User: How does a small protein grip a surface where exposed hydrophobic side chains lie among charged and polar ones? The target is PTS sugar transporter subunit IIA from Pectinatus, and the binder is a 70-residue minibinder.

Target sequence: MIYKKNFTSSVNIFMGLKSVDKVTAITQAGRYLVDGGFVKFDYIDSMVQRENLRSTYIGKGIAISHGMPGSEVFVHKTGICILQFPEGVDYEREKAYLVIGLAINPNDNNIFFSKLSDISEDSMLLKKLFITNDKHFFYSMFGQNFREKMK

Starting binder: MSFIAVFKNYGLIVKIFSLLKKLMKEKGPKLTFEEAFDIVYKKFPDKITKEELYFILKEAIEILKEEEKQ

In silico complex, binder last:
Amino acid sequence: MIYKKNFTSSVNIFMGLKSVDKVTAITQAGRYLVDGGFVKFDYIDSMVQRENLRSTYIGKGIAISHGMPGSEVFVHKTGICILQFPEGVDYEREKAYLVIGLAINPNDNNIFFSKLSDISEDSMLLKKLFITNDKHFFYSMFGQNFREKMK
Amino acid sequence: MSFIAVFKNYGLIVKIFSLLKKLMKEKGPKLTFEEAFDIVYKKFPDKITKEELYFILKEAIEILKEEEKQ
Repeated sequence: MIYKKNFTSSVNIFMGLKSVDKVTAITQAGRYLVDGGFVKFDYIDSMVQRENLRSTYIGKGIAISHGMPGSEVFVHKTGICILQFPEGVDYEREKAYLVIGLAINPNDNNIFFSKLSDISEDSMLLKKLFITNDKHFFYSMFGQNFREKMK
Repeated sequence: MSFIAVFKNYGLIVKIFSLLKKLMKEKGPKLTFEEAFDIVYKKFPDKITKEELYFILKEAIEILKEEEKQ
């Protein structure tokens, strides 16, 4: 059973991923959102379209991949997946070490951005998150218990 | 309906939360909505309209107040 007293019980973290091109990384984030029951398959193409419109790279090694305006119709419930690429994914002249797949039901609480702001302001912590293989540490930074996710 | 969720510039949303938390920590209960609004708006010129920031900031403040109740 997944406990949801922090961000949301919907945060799934995938660590140690081999670098791929940007579109492949976005597509994989979308597939994790589909597999988690958060979105319809159609959301994946919308995520790719959104990146092509204007990059979803937000700085400091982080991209927040999400759908086009109106893609909320494909969202079943709020879901977040965090893909860790220790060697980075090329986003134009930058690298993303965390590619975050995001699906938001507009009626849900938006506490994720508050937590992400804390993490993004701590550059040493963020650099550790980019390369760590410590699953308990990684999950704890997003308010999740790794042992519960393994069950 | 969350205005933050539909804004679709989540990089700016993260920066607004960061600045707002800094202001709340530095000024405490004396921080007014108007003061926070003016500071945040001046920090991000041409990135957000006054109407957009009004609704985003109100929602962000309420989220942060709910967090403090935990």

Model: It has to cover the greasy groups while giving polar ones partners to replace the water they lose. Here the binder's opening loop and first helix do most of the touching. All structures and binding outcomes that follow are computed, not measured.

User: What is the verdict on G11M?

Model: Detrimental, as predicted. Gly11, in the binder's first helix, only grazes target Ile58. Methionine rests against it, but binder Lys8 loses its backbone hydrogen bond to target Arg50 and its contact with Pro69. The added bulk may displace the neighbouring loop.

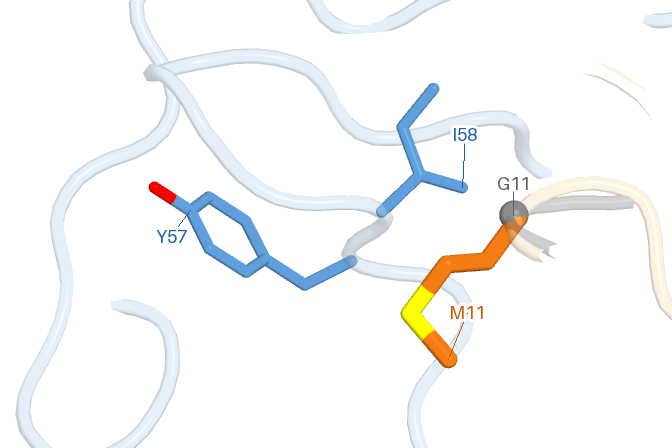
G11M beside target Tyr57 and Ile58, with the old side chain gray, the new one orange and target residues blue. Each close-up shows one of several predicted models, with close polar atoms joined by dashes; the text goes by what most predictions agree on, which may be fewer bonds.

User: Is F17Q tolerated without loss of affinity?

Model: No, predicted affinity falls sharply. The binder's Phe17 ring lies against target Phe113 and Ser114. With glutamine, the binder adopts a different pose and this position meets target Pro69 instead, suggesting that the ring helps set the orientation.

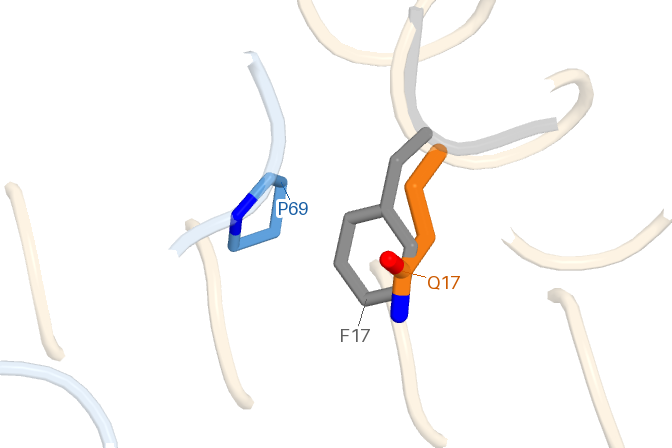
F17Q near target Pro69, with the old binder laid onto the new pose.

User: Is binding preserved, improved or reduced following A5F/Y10K?

Model: Greatly reduced in the prediction, with no reliable placement of the binder. Its Ala5 normally fits against target Ile104 and Pro106, and its Tyr10 against Ile64, His66, Leu102 and Phe113. Crowding the first spot or putting charge into the second could each be responsible.

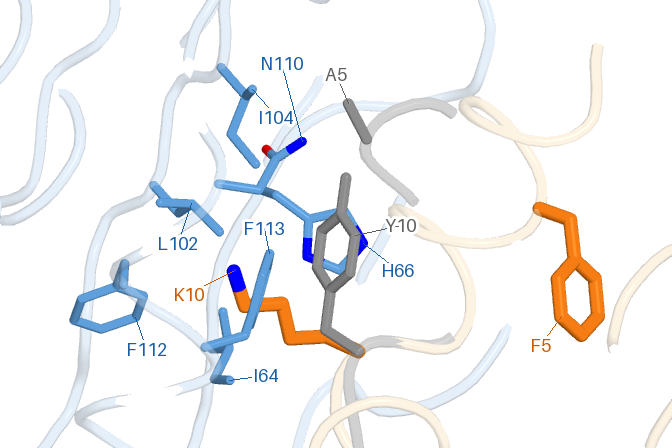
A5F/Y10K laid onto the earlier pose, near target His66, Leu102, Ile104 and Phe113.

User: What is your best estimate for N9D/G11S: stronger, weaker or unchanged binding?

Model: Stronger, by this estimate, and the candidate becomes the running best. Binder Asn9 only brushes target Arg54, whereas aspartate forms salt bridges with Arg50 and Arg54. Ser11 hydrogen-bonds to the target's Thr56 backbone, and binder Tyr10 gains a backbone hydrogen bond to His66, though Lys8 loses its salt bridge to target Glu72. Charge pairing is a plausible benefit, but the substitutions arrive together.

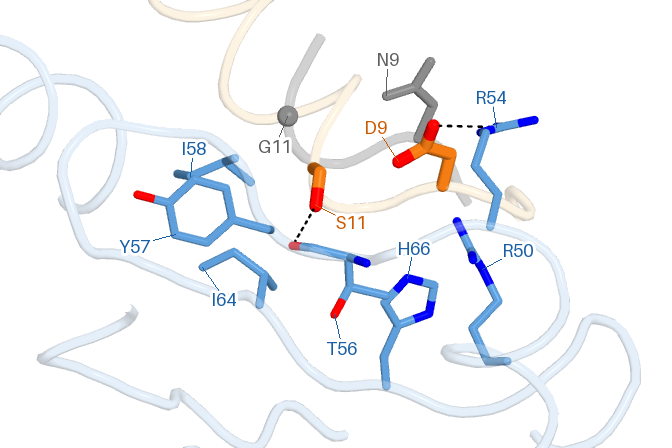
N9D/G11S with target Arg50, Arg54, Thr56 and Ile58.

User: Does Y10L favour or disfavour binding?

Model: It disfavours predicted binding. Leucine keeps the backbone bond to target His66 and still touches Leu102 and Phe113, but no longer reaches Ile104. Binder Ser2 and Ala5 also let go of target Pro106. Hydrophobicity alone seems not to replace the ring's breadth.

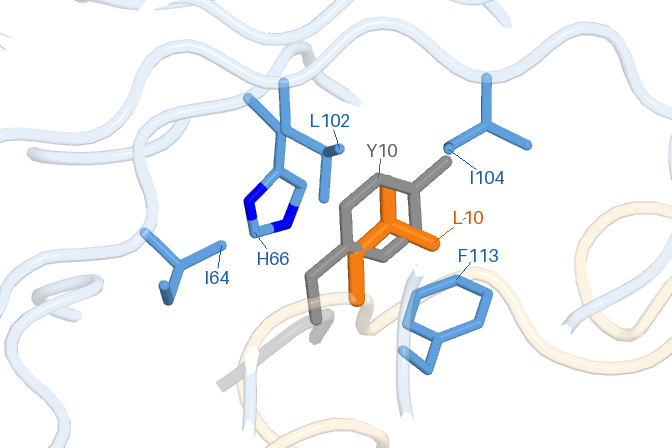
Y10L among target His66, Leu102, Ile104 and Phe113.

User: And the verdict on E67Y?

Model: Strongly detrimental in the model. Glu67, in the binder's third helix, hydrogen-bonds to target Ser114. Tyrosine trades this for contact with target Tyr3 and Ile111, and binder Ser11 loses its bond to Thr56. The extra surface apparently cannot repay those polar interactions.

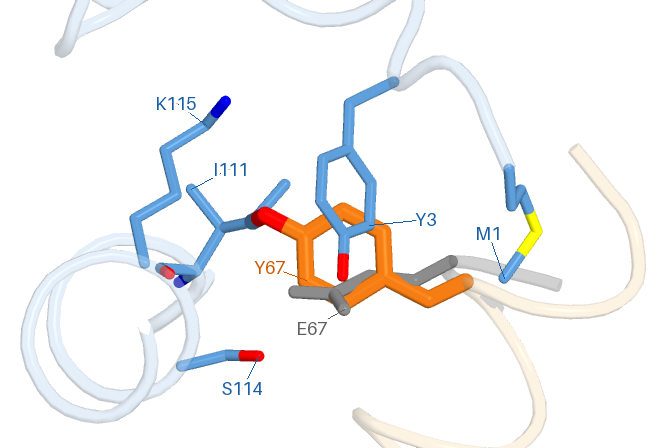
E67Y near target Tyr3, Ile111 and Ser114.

User: Can the binder take K8T/F17L without losing affinity?

Model: No, a large loss is predicted. At binder position 8, the backbone hydrogen bond switches from target Arg50 to His66. Leu17 keeps target Phe113 but loses Ser114, and the opening loop sheds contacts with Glu72, Ile104 and Pro106. Either substitution could be the cause.

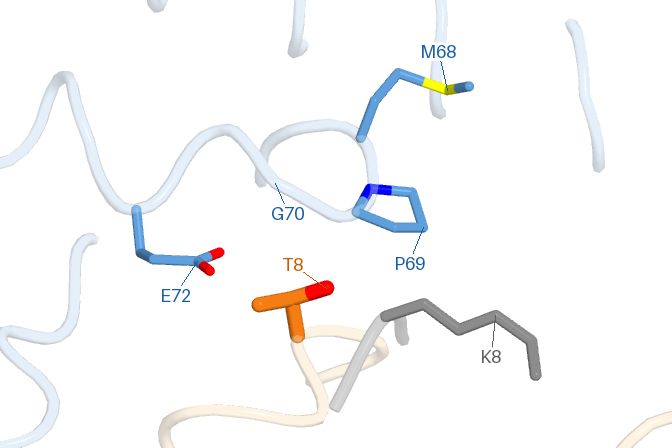
K8T near target Pro69 and Glu72, with the old binder laid onto the new pose.

User: Does I4M preserve, improve or reduce binding?

Model: It improves predicted binding, so Met4 joins Asp9 and Ser11 in the running best. Both isoleucine and methionine touch target Phe113 from the opening loop. A flexible, unbranched chain may settle better against that ring, although the contacts offer no clear explanation.

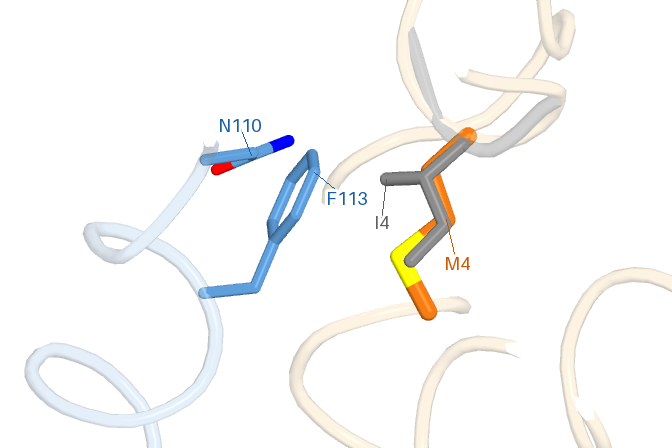
I4M beside target Asn110 and Phe113.

User: How would you estimate the effect of D9Y/V14M?

Model: Much weaker binding is expected, and no dependable pose emerges. Binder Asp9 gives up the charge that pairs with target Arg50, while Val14, nestled against target Phe113, Leu116 and Ser117, grows longer. Lost charge pairing and crowding are both possible causes.

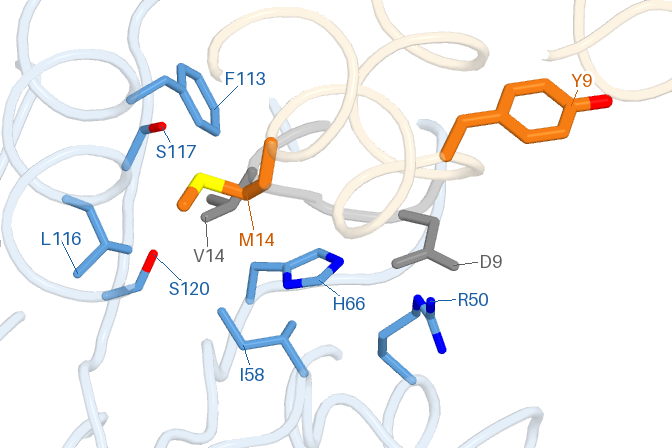
D9Y/V14M with target Arg50, Phe113, Leu116 and Ser117.

User: Would you comment on whether D9E favours binding?

Model: It disfavours binding in the model. Glutamate keeps the salt bridge to target Arg50, yet binder Val6, Tyr10 and Ser11 lose their respective links to target Glu72, His66 and Thr56. The extra methylene probably makes the backbone adjust to preserve the ion pair, so length matters alongside charge.

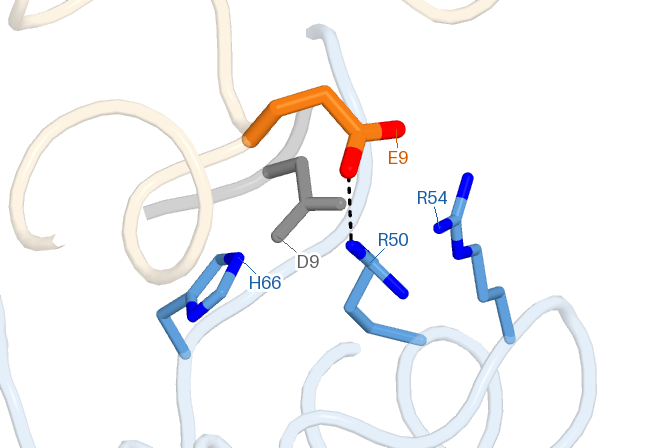
D9E near target Arg50, Arg54 and His66.

User: What is the verdict on D9E/K15P?

Model: Predicted to be very detrimental. Binder Glu9 pairs with target Arg50 and Arg54, and Pro15 touches Ile58 as lysine does, but the binder's first residues lose contacts with Pro106 and Ile104. Since D9E alone costs less, proline likely adds harm by disturbing the helix's backbone hydrogen bonding.

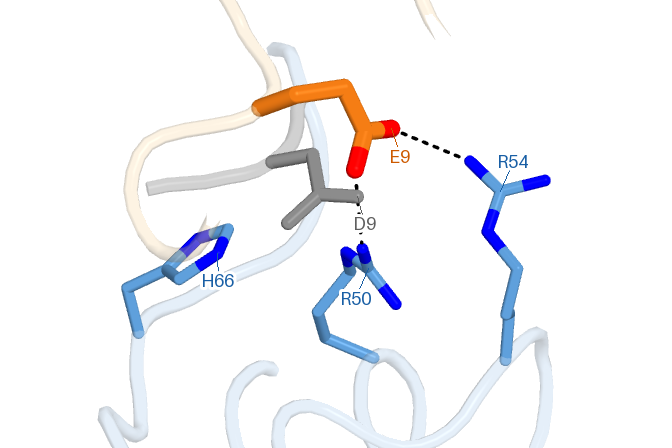
D9E with target Arg50, Arg54 and His66.

User: Is K15R/K21E tolerated?

Model: No, modelled affinity drops steeply and the pose shifts. Arg15 maintains the binder's contact with target Ile58. Binder Lys21 hydrogen-bonds to target Ser114 and Ser117 and pairs with Asp118, whereas glutamate keeps the Ser117 bond but sets negative charge beside Asp118. Repulsion is the likelier culprit, though neither substitution appears alone.

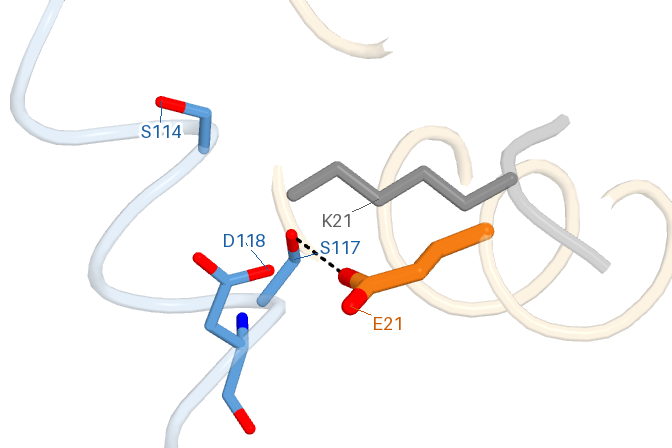
K21E facing target Ser114, Ser117 and Asp118.

User: On the current running best, is binding preserved, improved or reduced by F17Q?

Model: Greatly reduced, the prediction says. Glutamine touches target Phe113 this time but loses Ser114, and the opening loop gives up contacts with Pro106 and Ile104. Binder Lys8 regains its salt bridge to target Glu72, to little avail. A polar amide seems a poor replacement for the ring.

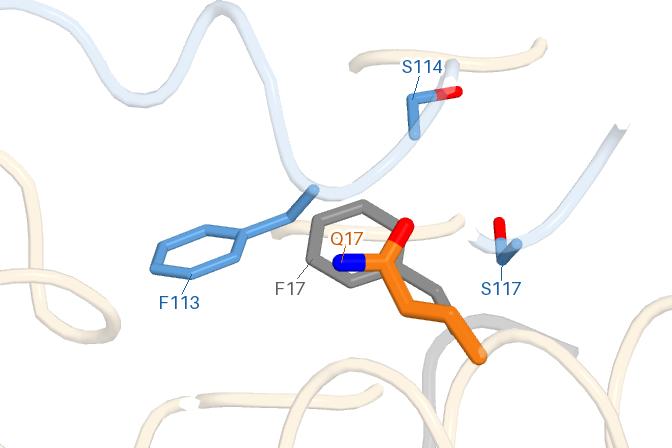
F17Q beside target Phe113, Ser114 and Ser117.

User: What is your best estimate for F17H?

Model: It weakens binding considerably, by this estimate. Histidine touches target Phe113 and Ser114 just as phenylalanine does, so the contacts don't explain the loss. Its smaller, more polar ring may simply be less favourable to bury.

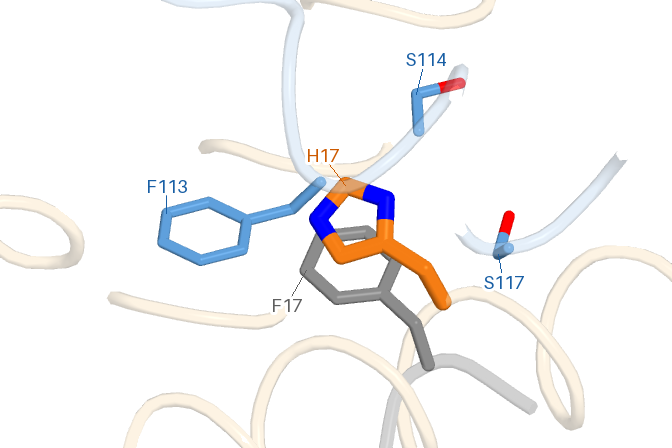
F17H near target Phe113, Ser114 and Ser117.

User: Is Y10E favourable or unfavourable?

Model: Highly unfavourable for predicted binding. Glutamate finds a salt bridge with target Arg50 and a hydrogen bond with His66, but leaves Leu102 and Ile104. The pose shifts, and the binder's first residues lose their hold on Pro106. New polar bonds apparently cannot make up for uncovering this hydrophobic patch.

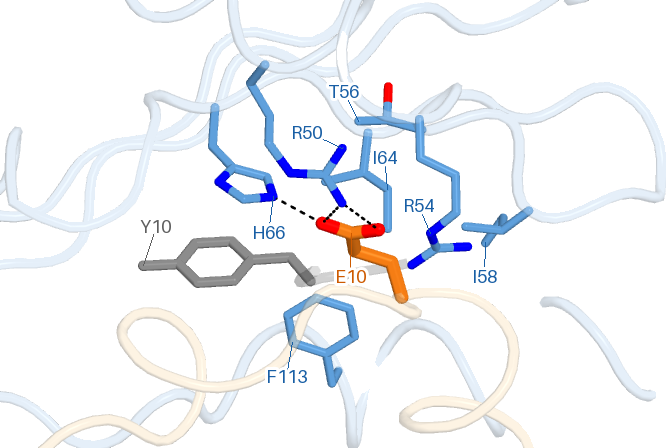
Y10E with target Arg50, Thr56, His66 and Phe113.

User: What about the verdict on V6T/S11G?

Model: Beneficial, as modelled, making this candidate the running best. Binder Thr6 stays against target Glu72, where a hydroxyl may be more comfortable than valine's methyl, though it loses Pro106, which binder Ser2 now leans against. Returning to Gly11 gives up the bond to target Thr56, so that bond is dispensable here. Neither substitution can be credited separately.

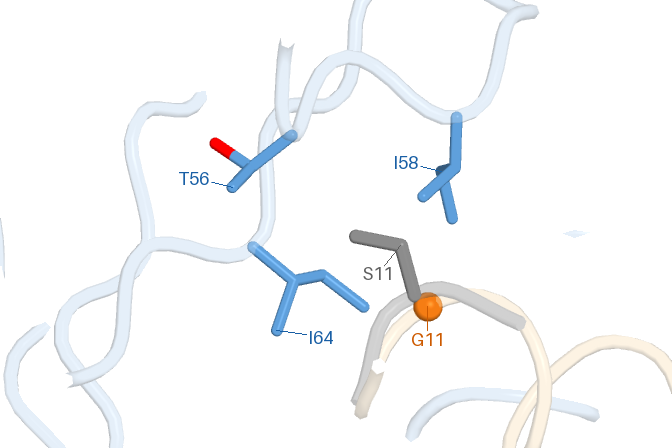
S11G near target Thr56, Ile58 and Ile64.

User: Does affinity hold with Y10D/F17E?

Model: No, the predicted loss is large, and the binder has no convincing position. Both of the binder's rings around target Phe113 become carboxylates, which are costly to strip of water against a nonpolar surface. That fits the earlier single substitutions at these positions.

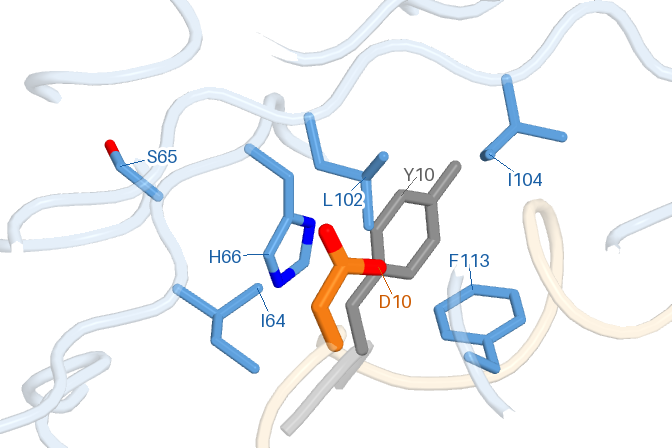
Y10D laid onto the earlier pose, near target His66, Leu102, Ile104 and Phe113.

User: Is binding preserved, improved or reduced following F7L/I63L?

Model: Sharply reduced in the model. Binder position 7 only skims target His66 with either side chain. Leu63 draws back from target Asn110, and binder Thr6 loses Glu72. These modest changes hardly explain so large a drop; the binder's own packing may be disturbed.

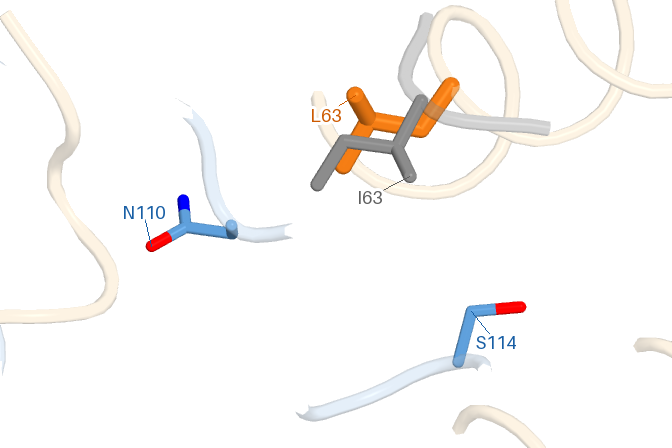
I63L beside target Asn110 and Ser114.

User: Would you estimate that A5H strengthens, weakens or preserves binding?

Model: It weakens binding greatly, by this estimate. Binder Ala5 sits snugly against target Ile104 and Pro106, while histidine only glances off Ile104 and Glu72. Neighbouring Ser2, Met4 and Thr6 lose contacts with target Pro106, Phe113 and Glu72, respectively. The ring probably does not fit and pushes the loop away.

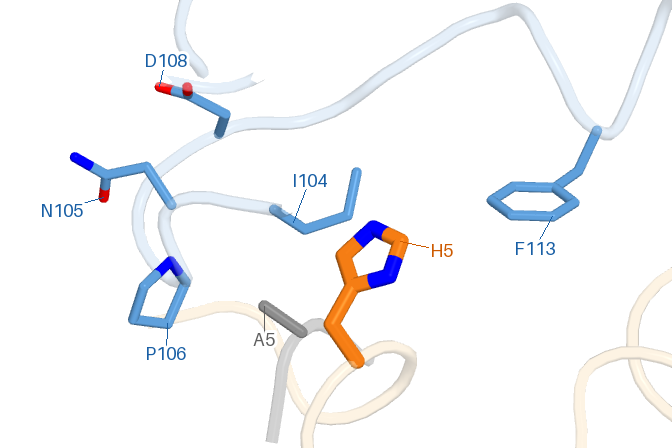
A5H near target Ile104, Pro106 and Phe113.

User: Which design comes out best overall?

Model: The one carrying I4M/V6T/N9D, with Gly11 restored. Its interface is confidently modelled, and its predicted binding is far better than the starting design's.

Final binder: MSFMATFKDYGLIVKIFSLLKKLMKEKGPKLTFEEAFDIVYKKFPDKITKEELYFILKEAIEILKEEEKQ

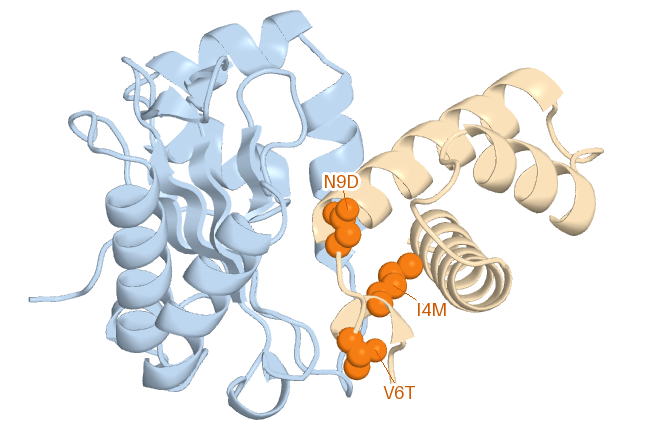
The final complex, with the target pale blue, the binder pale orange and side chains that differ from the start as orange spheres.

User: What does this target want from a binder?

Model: The predictions favour a hydrophobic centre around target Phe113, covered by the binder's aromatic Tyr10 and Phe17 and supported by Met4, Ile13 and Val14. Tyr10 also spans target His66, Leu102 and Ile104. The opening loop does best with small Ala5 against target Ile104 and Pro106, and position 11 with little or no side chain.

Around that centre, they favour matched polar groups on the binder: short, acidic Asp9 for target Arg50 and Arg54, positive Lys21 for Asp118, and Glu67 as a hydrogen-bond partner for Ser114. They argue against smaller or more polar replacements at binder positions 10 and 17, bulk at 5 or 11, a longer acid at 9 and tyrosine at 67. On less direct evidence, they also argue against proline in the first helix and negative charge facing target Asp118.